Fitting a minibinder to a ribonuclease P protein

The surface this binder covers runs from a helix, across the face of a beta sheet, to a positively charged edge, mixing greasy side chains with charged ones. It belongs to the protein component of ribonuclease P from Tunicatimonas. None of the binders here has been made or tested, so all structures and outcomes are computed predictions.

The target sequence is: MRKTFPKREKLTHKKQIDTLFREGKSRVLYPIRFIYLPVTGQVCHQALFTVPKRNYKKAVDRNRIKRQMREAYRLHKHLIPYNPSNNVHFLLGYIYIGKQKAAYQQIETKIKESLVRLIEV

The starting binder, 63 residues long, is: MSDDEIYKILKKIIKEKGKDLSDEEQPEEVEFAFEIYLALTDNGFPESEAIEIVRSRLKSLLN

Predicted starting complex, target first:
């Protein structure tokens, strides 16, 4: 089965990003900070991924880490709980906070853990 | 504005909000604020808007 990450699932709208960072809850799953906010009135979950340039000056390194986080999300987003009775979706933000480049499997484990924890929201 | 100048601004905001934070908690809160700021600017927010979002978030934690 092919898993995708289409444009509608990418959190890019400025107002929604503003709301996520103002109101979202934060959890550290090192090397990732996970910010999340349950919302209504959306048609799907939306996620953004950021690697701050302060710790990684080379764009190639930041893009590689960002791609690894998006890949892990794409593979595991089916774990996000959805109840059609209440039509709640999530705005999600992933910030790479590691001081070293983590192995893909470390990134994948923490992305997967973040999604499983949404069951308790 | 440089990262050091931004960091100083965020540190000042945290000190204004965080009078109940321990010396150990304040550095973590400043780093968290800086992470939020950097994530916002990476996603197209001007520096002043990113700072204001961080300020608003920290103000709500006082209530």
């Amino acid at each position: 089965m092919r898993k995708t990450f289409p444009k509608r699932e990418k959190l890019t709208h400025k107002k929604q990003i503003d709301t996520l960072f103002r109101e979202g809850k934060s959890r550290v799953l090192y090397p990732i900070r996970f910010i999340y906010l349950p919302v209504t009135g959306q048609v799907c979950h939306q996620a953004l991924f950021t690697v701050p340039k302060r710790n990684y000056k080379k764009a190639v390194d930041r893009n590689r880490i960002k791609r690894q986080m998006r890949e892990a999300y794409r593979l595991h987003k089916h774990l996000i709980p959805y109840n059609p009775s209440n039509n709640v979706h999530f705005l999600l933000g992933y910030i790479y906070i590691g001081k070293q480049k983590a192995a893909y499997q470390q990134i994948e484990t923490k992305i997967k853990e973040s999604l499983v924890r949404l069951i308790e929201v | 504005m440089s990262d050091d100048e931004i960091y100083k601004i965020l540190k000042k905001i945290i000190k204004e909000k965080g009078k109940d934070l321990s010396d150990e908690e304040q550095p973590e809160e400043v780093e968290f604020a800086f992470e939020i700021y950097l994530a916002l600017t990476d996603n197209g927010f001007p520096e002043s808007e990113a700072i204001e979002i961080v300020r608003s978030r920290l103000k709500s934690l006082l209530n």

The binder's second helix lies across the sheet, while the following loop and third helix meet the target helix that carries K14, D18, F21 and R22. Each round mutates the running best, initially this starting design, and is judged against it.

Binder F45 rests on target K14, I17 and D18, and binder E49 forms a salt bridge with that lysine. Would F45W+E49D make a stronger or weaker binder? Neither: predicted binding is comparable, and the running best stays. Both new residues keep the old partners, suggesting that these sites tolerate a larger ring and a shorter acid.

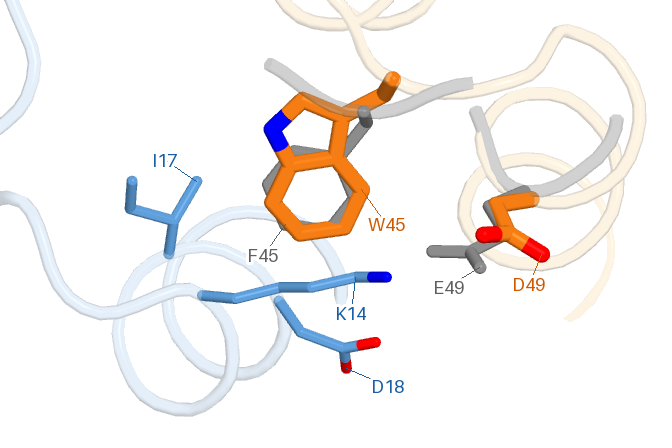
F45W+E49D is shown with old side chains in gray, new ones in orange, and target K14, I17 and D18 in blue. The close-ups each come from a single predicted structure, whose polar contacts are dashed; the description keeps to bonds found in a majority of the models.

Binder L38 touches target P52 and R54, while binder I53 lies against target D18, F21 and R22. Does L38F+I53R strengthen, weaken or preserve binding? It weakens it greatly, by this estimate, and is dropped. The phenylalanine keeps the leucine's partners, but the arginine leaves target F21 and R22 and forms a salt bridge with D18. Lost nonpolar packing may be the cost, though neither mutation is tried alone.

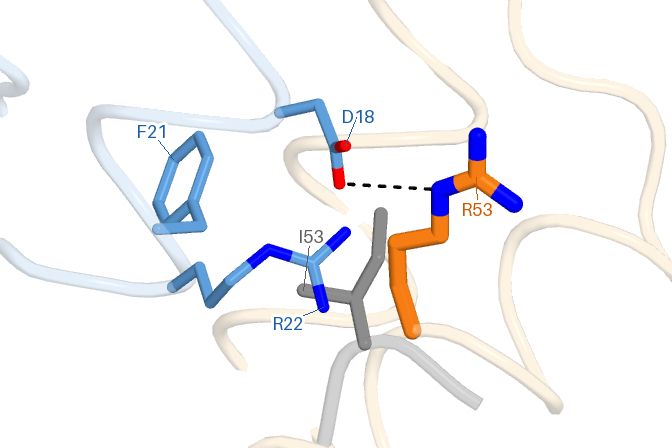
I53R is shown beside target D18, F21 and R22.

Binder F34 leans on target R54, and binder L40 on target F21. Would you expect F34R+L40W to destabilise the complex? No, predicted stability stays about the same, and neither is kept. The tryptophan adds target K14, I17 and D18 to its contacts, while the new arginine sits near the like charge of target R54. A gain and a penalty could be cancelling, or both could be small.

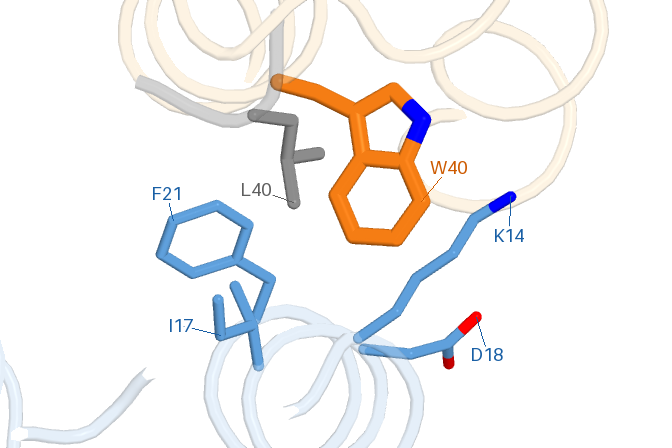
L40W appears with target K14, I17, D18 and F21.

Binder E31 only grazes target R54, and binder L40 still meets target F21. Does E31D+L40W improve affinity? No, predicted affinity is steady, leaving the running best unchanged. The aspartate brushes target R33, and the tryptophan again spreads along the target helix. Both L40W variants lose contacts with target T50 and I95, so extra coverage of the helix may come at the sheet's expense.

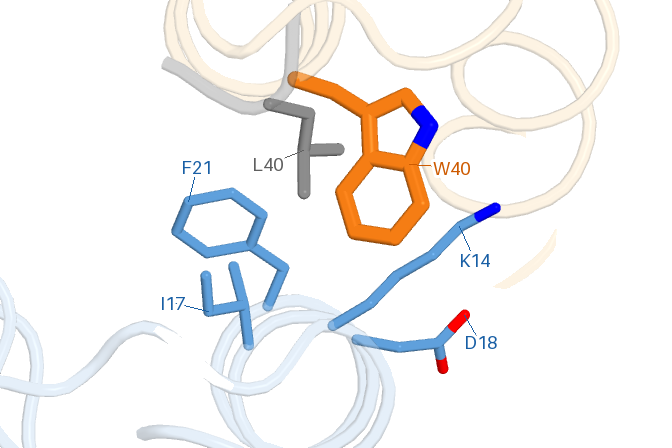
L40W is drawn against target K14, I17, D18 and F21.

In the binder's third helix, I53 contacts target D18, F21 and R22. Is I53V affinity-enhancing, affinity-reducing or neutral? Neutral, in this prediction, so it is not adopted. Valine, one carbon smaller, gives up target D18 but keeps F21 and R22, which may be the more useful part of the packing.

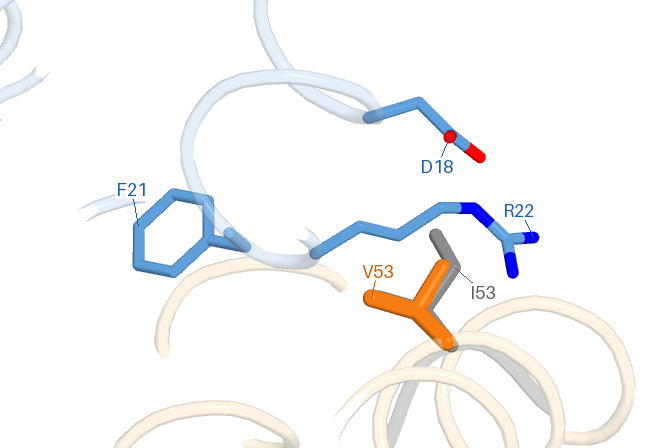
I53V is shown with target D18, F21 and R22.

Binder E31 has only a glancing contact with target R54, whereas binder E49 pairs with target K14. Would E31L+E49W give a stronger or weaker binder? Much weaker, as modelled, and the pair is discarded. The leucine finds no steady partner, and the tryptophan rests on target D18. Losing the salt bridge, which the earlier aspartate preserved, is a plausible cause, although the two mutations are not separated.

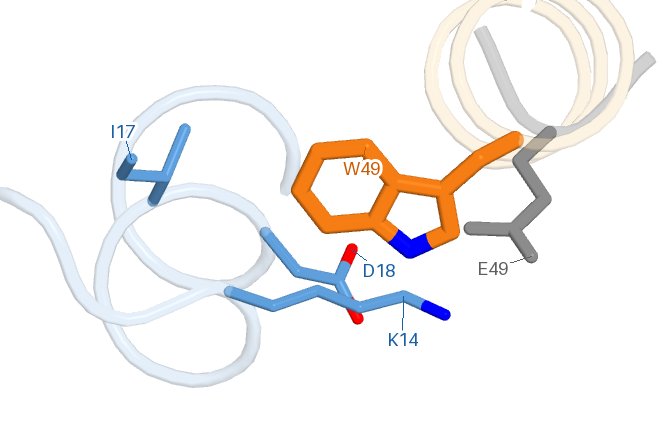
E49W appears beside target K14, I17 and D18.

Binder R57 hydrogen-bonds to the backbone of target F21 and G24 and lies along R22. What is your estimate for R57Y: is binding strengthened, weakened or preserved? Sharply weakened, by this prediction, so arginine stays. The tyrosine cannot be placed with confidence, leaving its contacts unknown. Arginine can donate several hydrogen bonds to backbone oxygens at once, an arrangement tyrosine probably cannot replace.

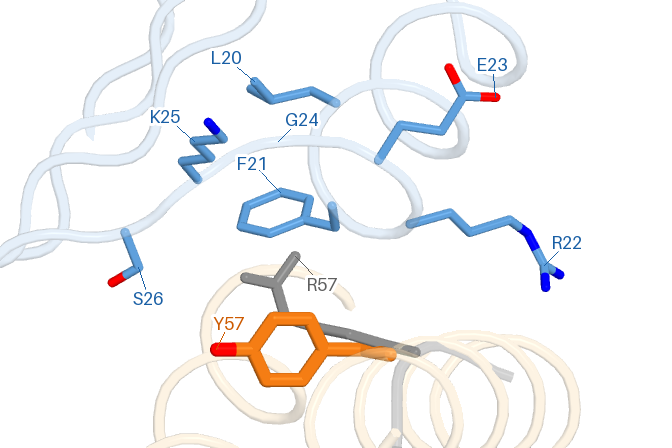
R57Y is shown along the target stretch from L20 to S26.

Y7, in the binder's first helix, makes no consistent contact with the target. Should Y7F destabilise the complex? No, stability is expected to stay level, and the running best stands. The phenylalanine, lacking tyrosine's hydroxyl, settles against target R54, but this contact apparently adds little.

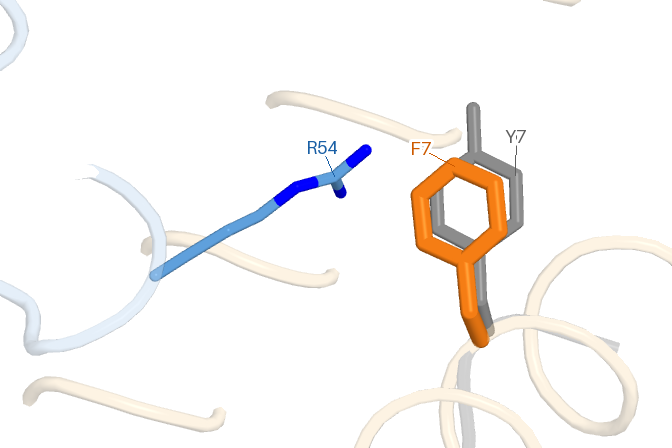
Y7F is drawn with target R54.

Binder D42 sits against target T50, and binder R57 holds the target backbone at F21 and G24. Does D42E+R57M improve affinity? No, predicted affinity drops steeply, and both are set aside. The glutamate only skims target T50 and V51, and the methionine hardly reaches target F21. Methionine cannot donate arginine's hydrogen bonds, so together with R57Y this points toward position 57, without ruling out a share for D42E.

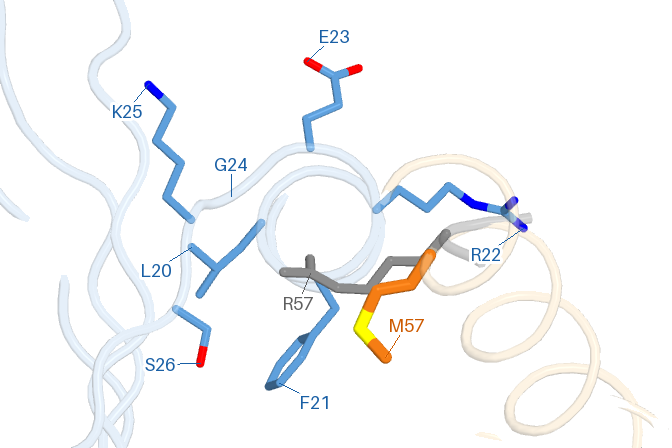
R57M appears with target residues L20 through S26.

Binder I36, in the second helix, touches target F21, while binder S60, in the third, has no steady partner. How would you classify I36T+S60R: enhancing, reducing or neutral? It is predicted to enhance affinity and becomes the running best. The threonine keeps contact with target F21, and the arginine lightly brushes target R22 and E23. Elsewhere, binder D4 gains a salt bridge to target R54, and binder F32 and E35 add packing against target I35 and R33, respectively. A smaller residue at 36 may let the helix settle, but either mutation could be responsible.

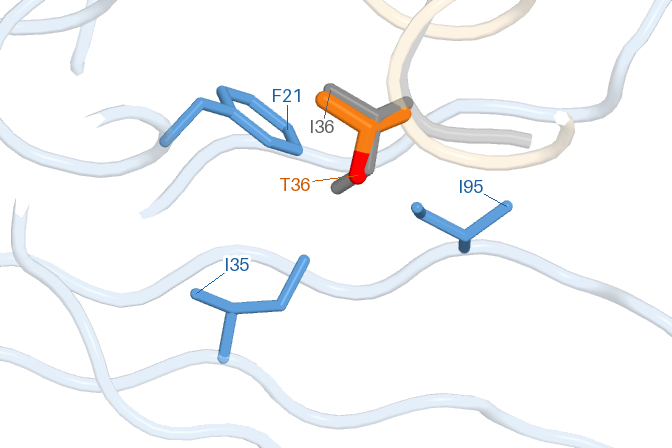
I36T is shown with target F21, I35 and I95.

In this new background, binder I53 still meets target D18, F21 and R22. Would I53V now make the binder stronger or weaker? Stronger, the prediction says, and it joins the running best. Valine again keeps target F21 and R22. This time binder N43 gains packing against target I17 and binder R60 against target E23, though binder D42 loses a hydrogen bond to the backbone of target K53. Since the same mutation was neutral earlier, its benefit seems to depend on I36T, S60R or both.

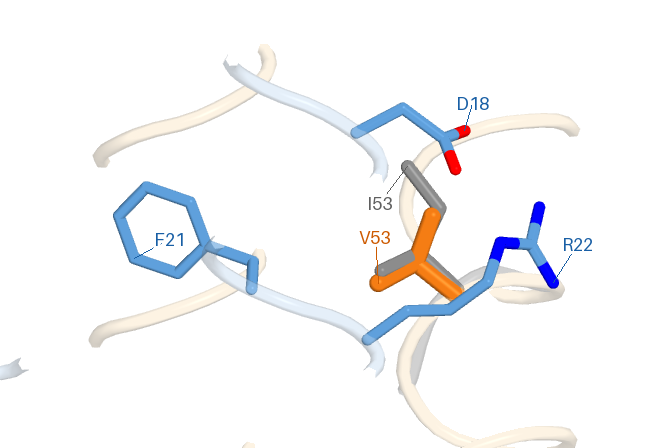
I53V is drawn beside target D18, F21 and R22.

Binder S56 touches target R22 and hydrogen-bonds to it. Does S56D strengthen, weaken or preserve binding? It preserves it, by this estimate, and serine stays. Aspartate turns the hydrogen bond into a salt bridge, but the cost of drawing charges away from water may offset the attraction.

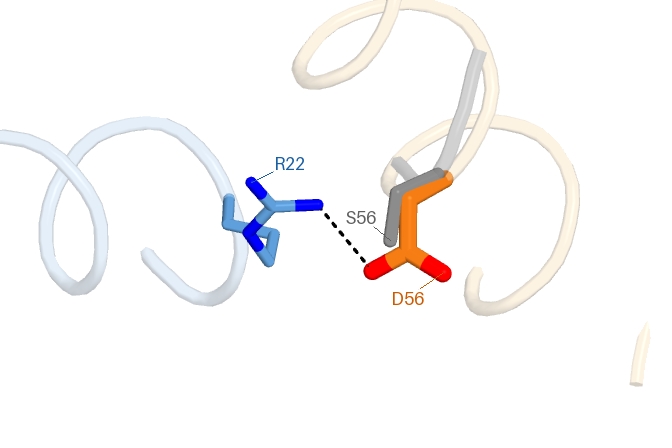
S56D appears next to target R22.

Binder D42 now hydrogen-bonds to target T50 on the sheet. Would you expect D42E to destabilise the complex? No, computed stability is much the same, and the mutation is not kept. The longer acid makes the same hydrogen bond, which probably explains the tolerance, although binder A39 loses touch with target I95.

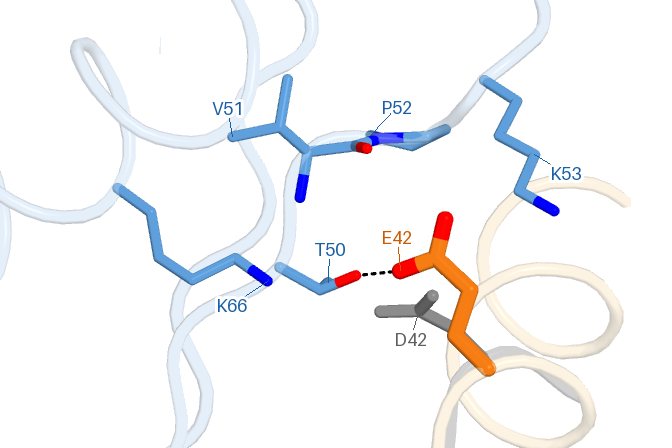
D42E is shown with target T50, V51, P52, K53 and K66.

Binder T36 rests against target F21. Can T36H improve affinity? No, predicted affinity falls a long way, so threonine remains. Histidine keeps target F21 and adds a hydrogen bond to target D18, but the binder shifts. Its first helix picks up contacts, while its second loses packing against target R33, I95 and I97. The ring seems too bulky for the original seating.

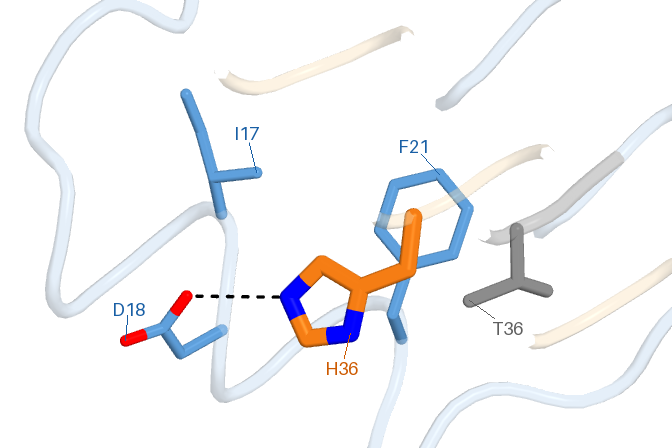
T36H is drawn with target I17, D18 and F21.

Binder D42 and S56 hydrogen-bond to target T50 and R22, respectively. Is D42E+S56D enhancing, reducing or neutral for affinity? Neutral, as modelled, and the running best holds. The glutamate switches to the backbone of target K53, and the aspartate forms a salt bridge with target R22. Exchanging one polar contact for another appears to bring no net gain here.

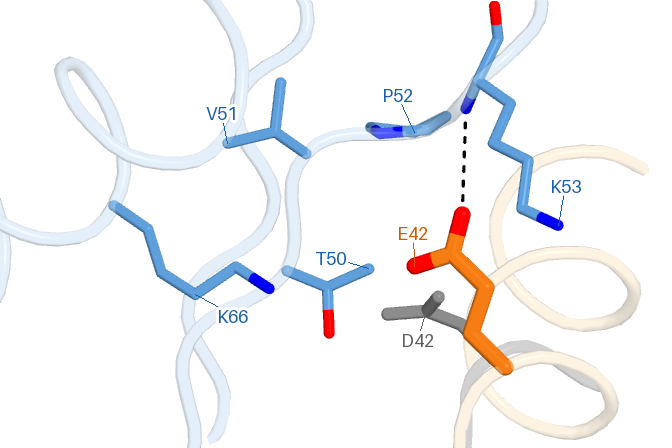
D42E appears beside target T50 through K53, and K66.

Binder E35 forms a salt bridge with target R33 and lies against I97, while binder E49 pairs with target K14. Would you call E35S+E49R a stronger or weaker binder? Weaker, by prediction, and it is not carried forward. The serine manages just a hydrogen bond to target R33. The arginine pairs with target D18 but also approaches the positive charge of target R22. Removing two acids that face basic residues likely hurts, though their shares are unknown.

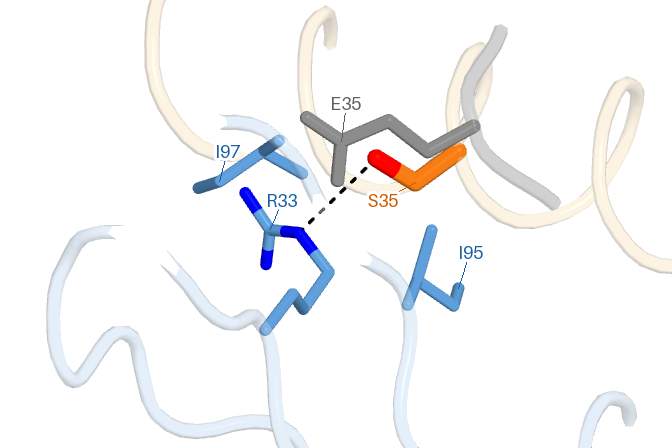
E35S is shown with target R33, I95 and I97.

Binder T36 contacts target F21, and binder D42 bonds to target T50. Does T36H+D42E strengthen, weaken or preserve binding? It weakens it severely, by this estimate, and is rejected. Histidine again bonds to target D18, and glutamate gains a salt bridge to target K66, but packing against target I95 and I97 is lost, and binder L40 leaves target F21. Because D42E alone was neutral and T36H alone was very damaging, histidine is the likely cause.

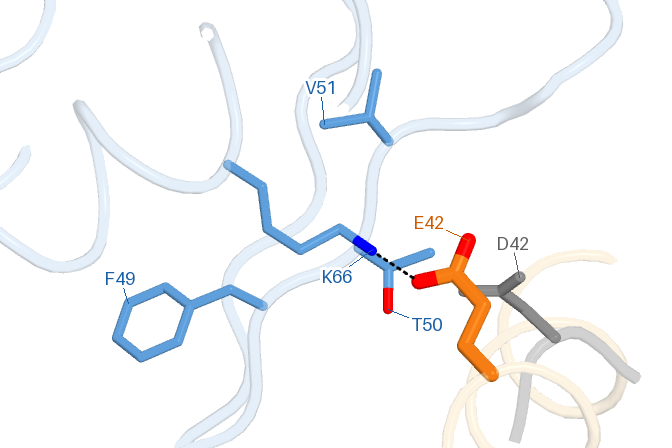
D42E is drawn with target F49, T50, V51 and K66.

The best design overall carries I36T+I53V+S60R. It is predicted to bind far better than the starting design, and its interface is modelled with confidence.

Its sequence is: MSDDEIYKILKKIIKEKGKDLSDEEQPEEVEFAFETYLALTDNGFPESEAIEVVRSRLKRLLN

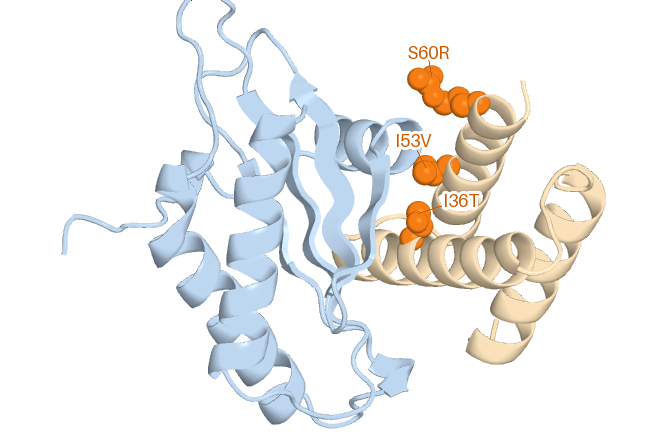
The whole final complex shows the target in pale blue and the binder in pale orange, with the side chains changed by I36T+I53V+S60R as orange spheres.

The predictions favor a binder that surrounds target F21 with modestly sized side chains, here T36, A39, L40 and V53. Compact, branched residues suit binder positions 36 and 53, in a design where R60 also reaches target E23. Along the rest of the interface, binder F32 covers target S26, R33 and I35, binder F34 and L38 meet target R54 and P52, and an aromatic ring at binder position 45 covers the helix around target I17.

Around that core, the predictions favor arginine at binder position 57 to hold the target backbone, and acids at 35 and 49 to pair with target R33 and K14. Binder position 42 accepts either acid, and 56 accepts serine or aspartate. They argue against replacing R57 or putting histidine at 36 and, less certainly because those mutations came in pairs, against arginine at 53 or removing the acids at 35 and 49. An added contact is not enough in itself: several variants gain a hydrogen bond or salt bridge and are still predicted to bind no better, or much worse.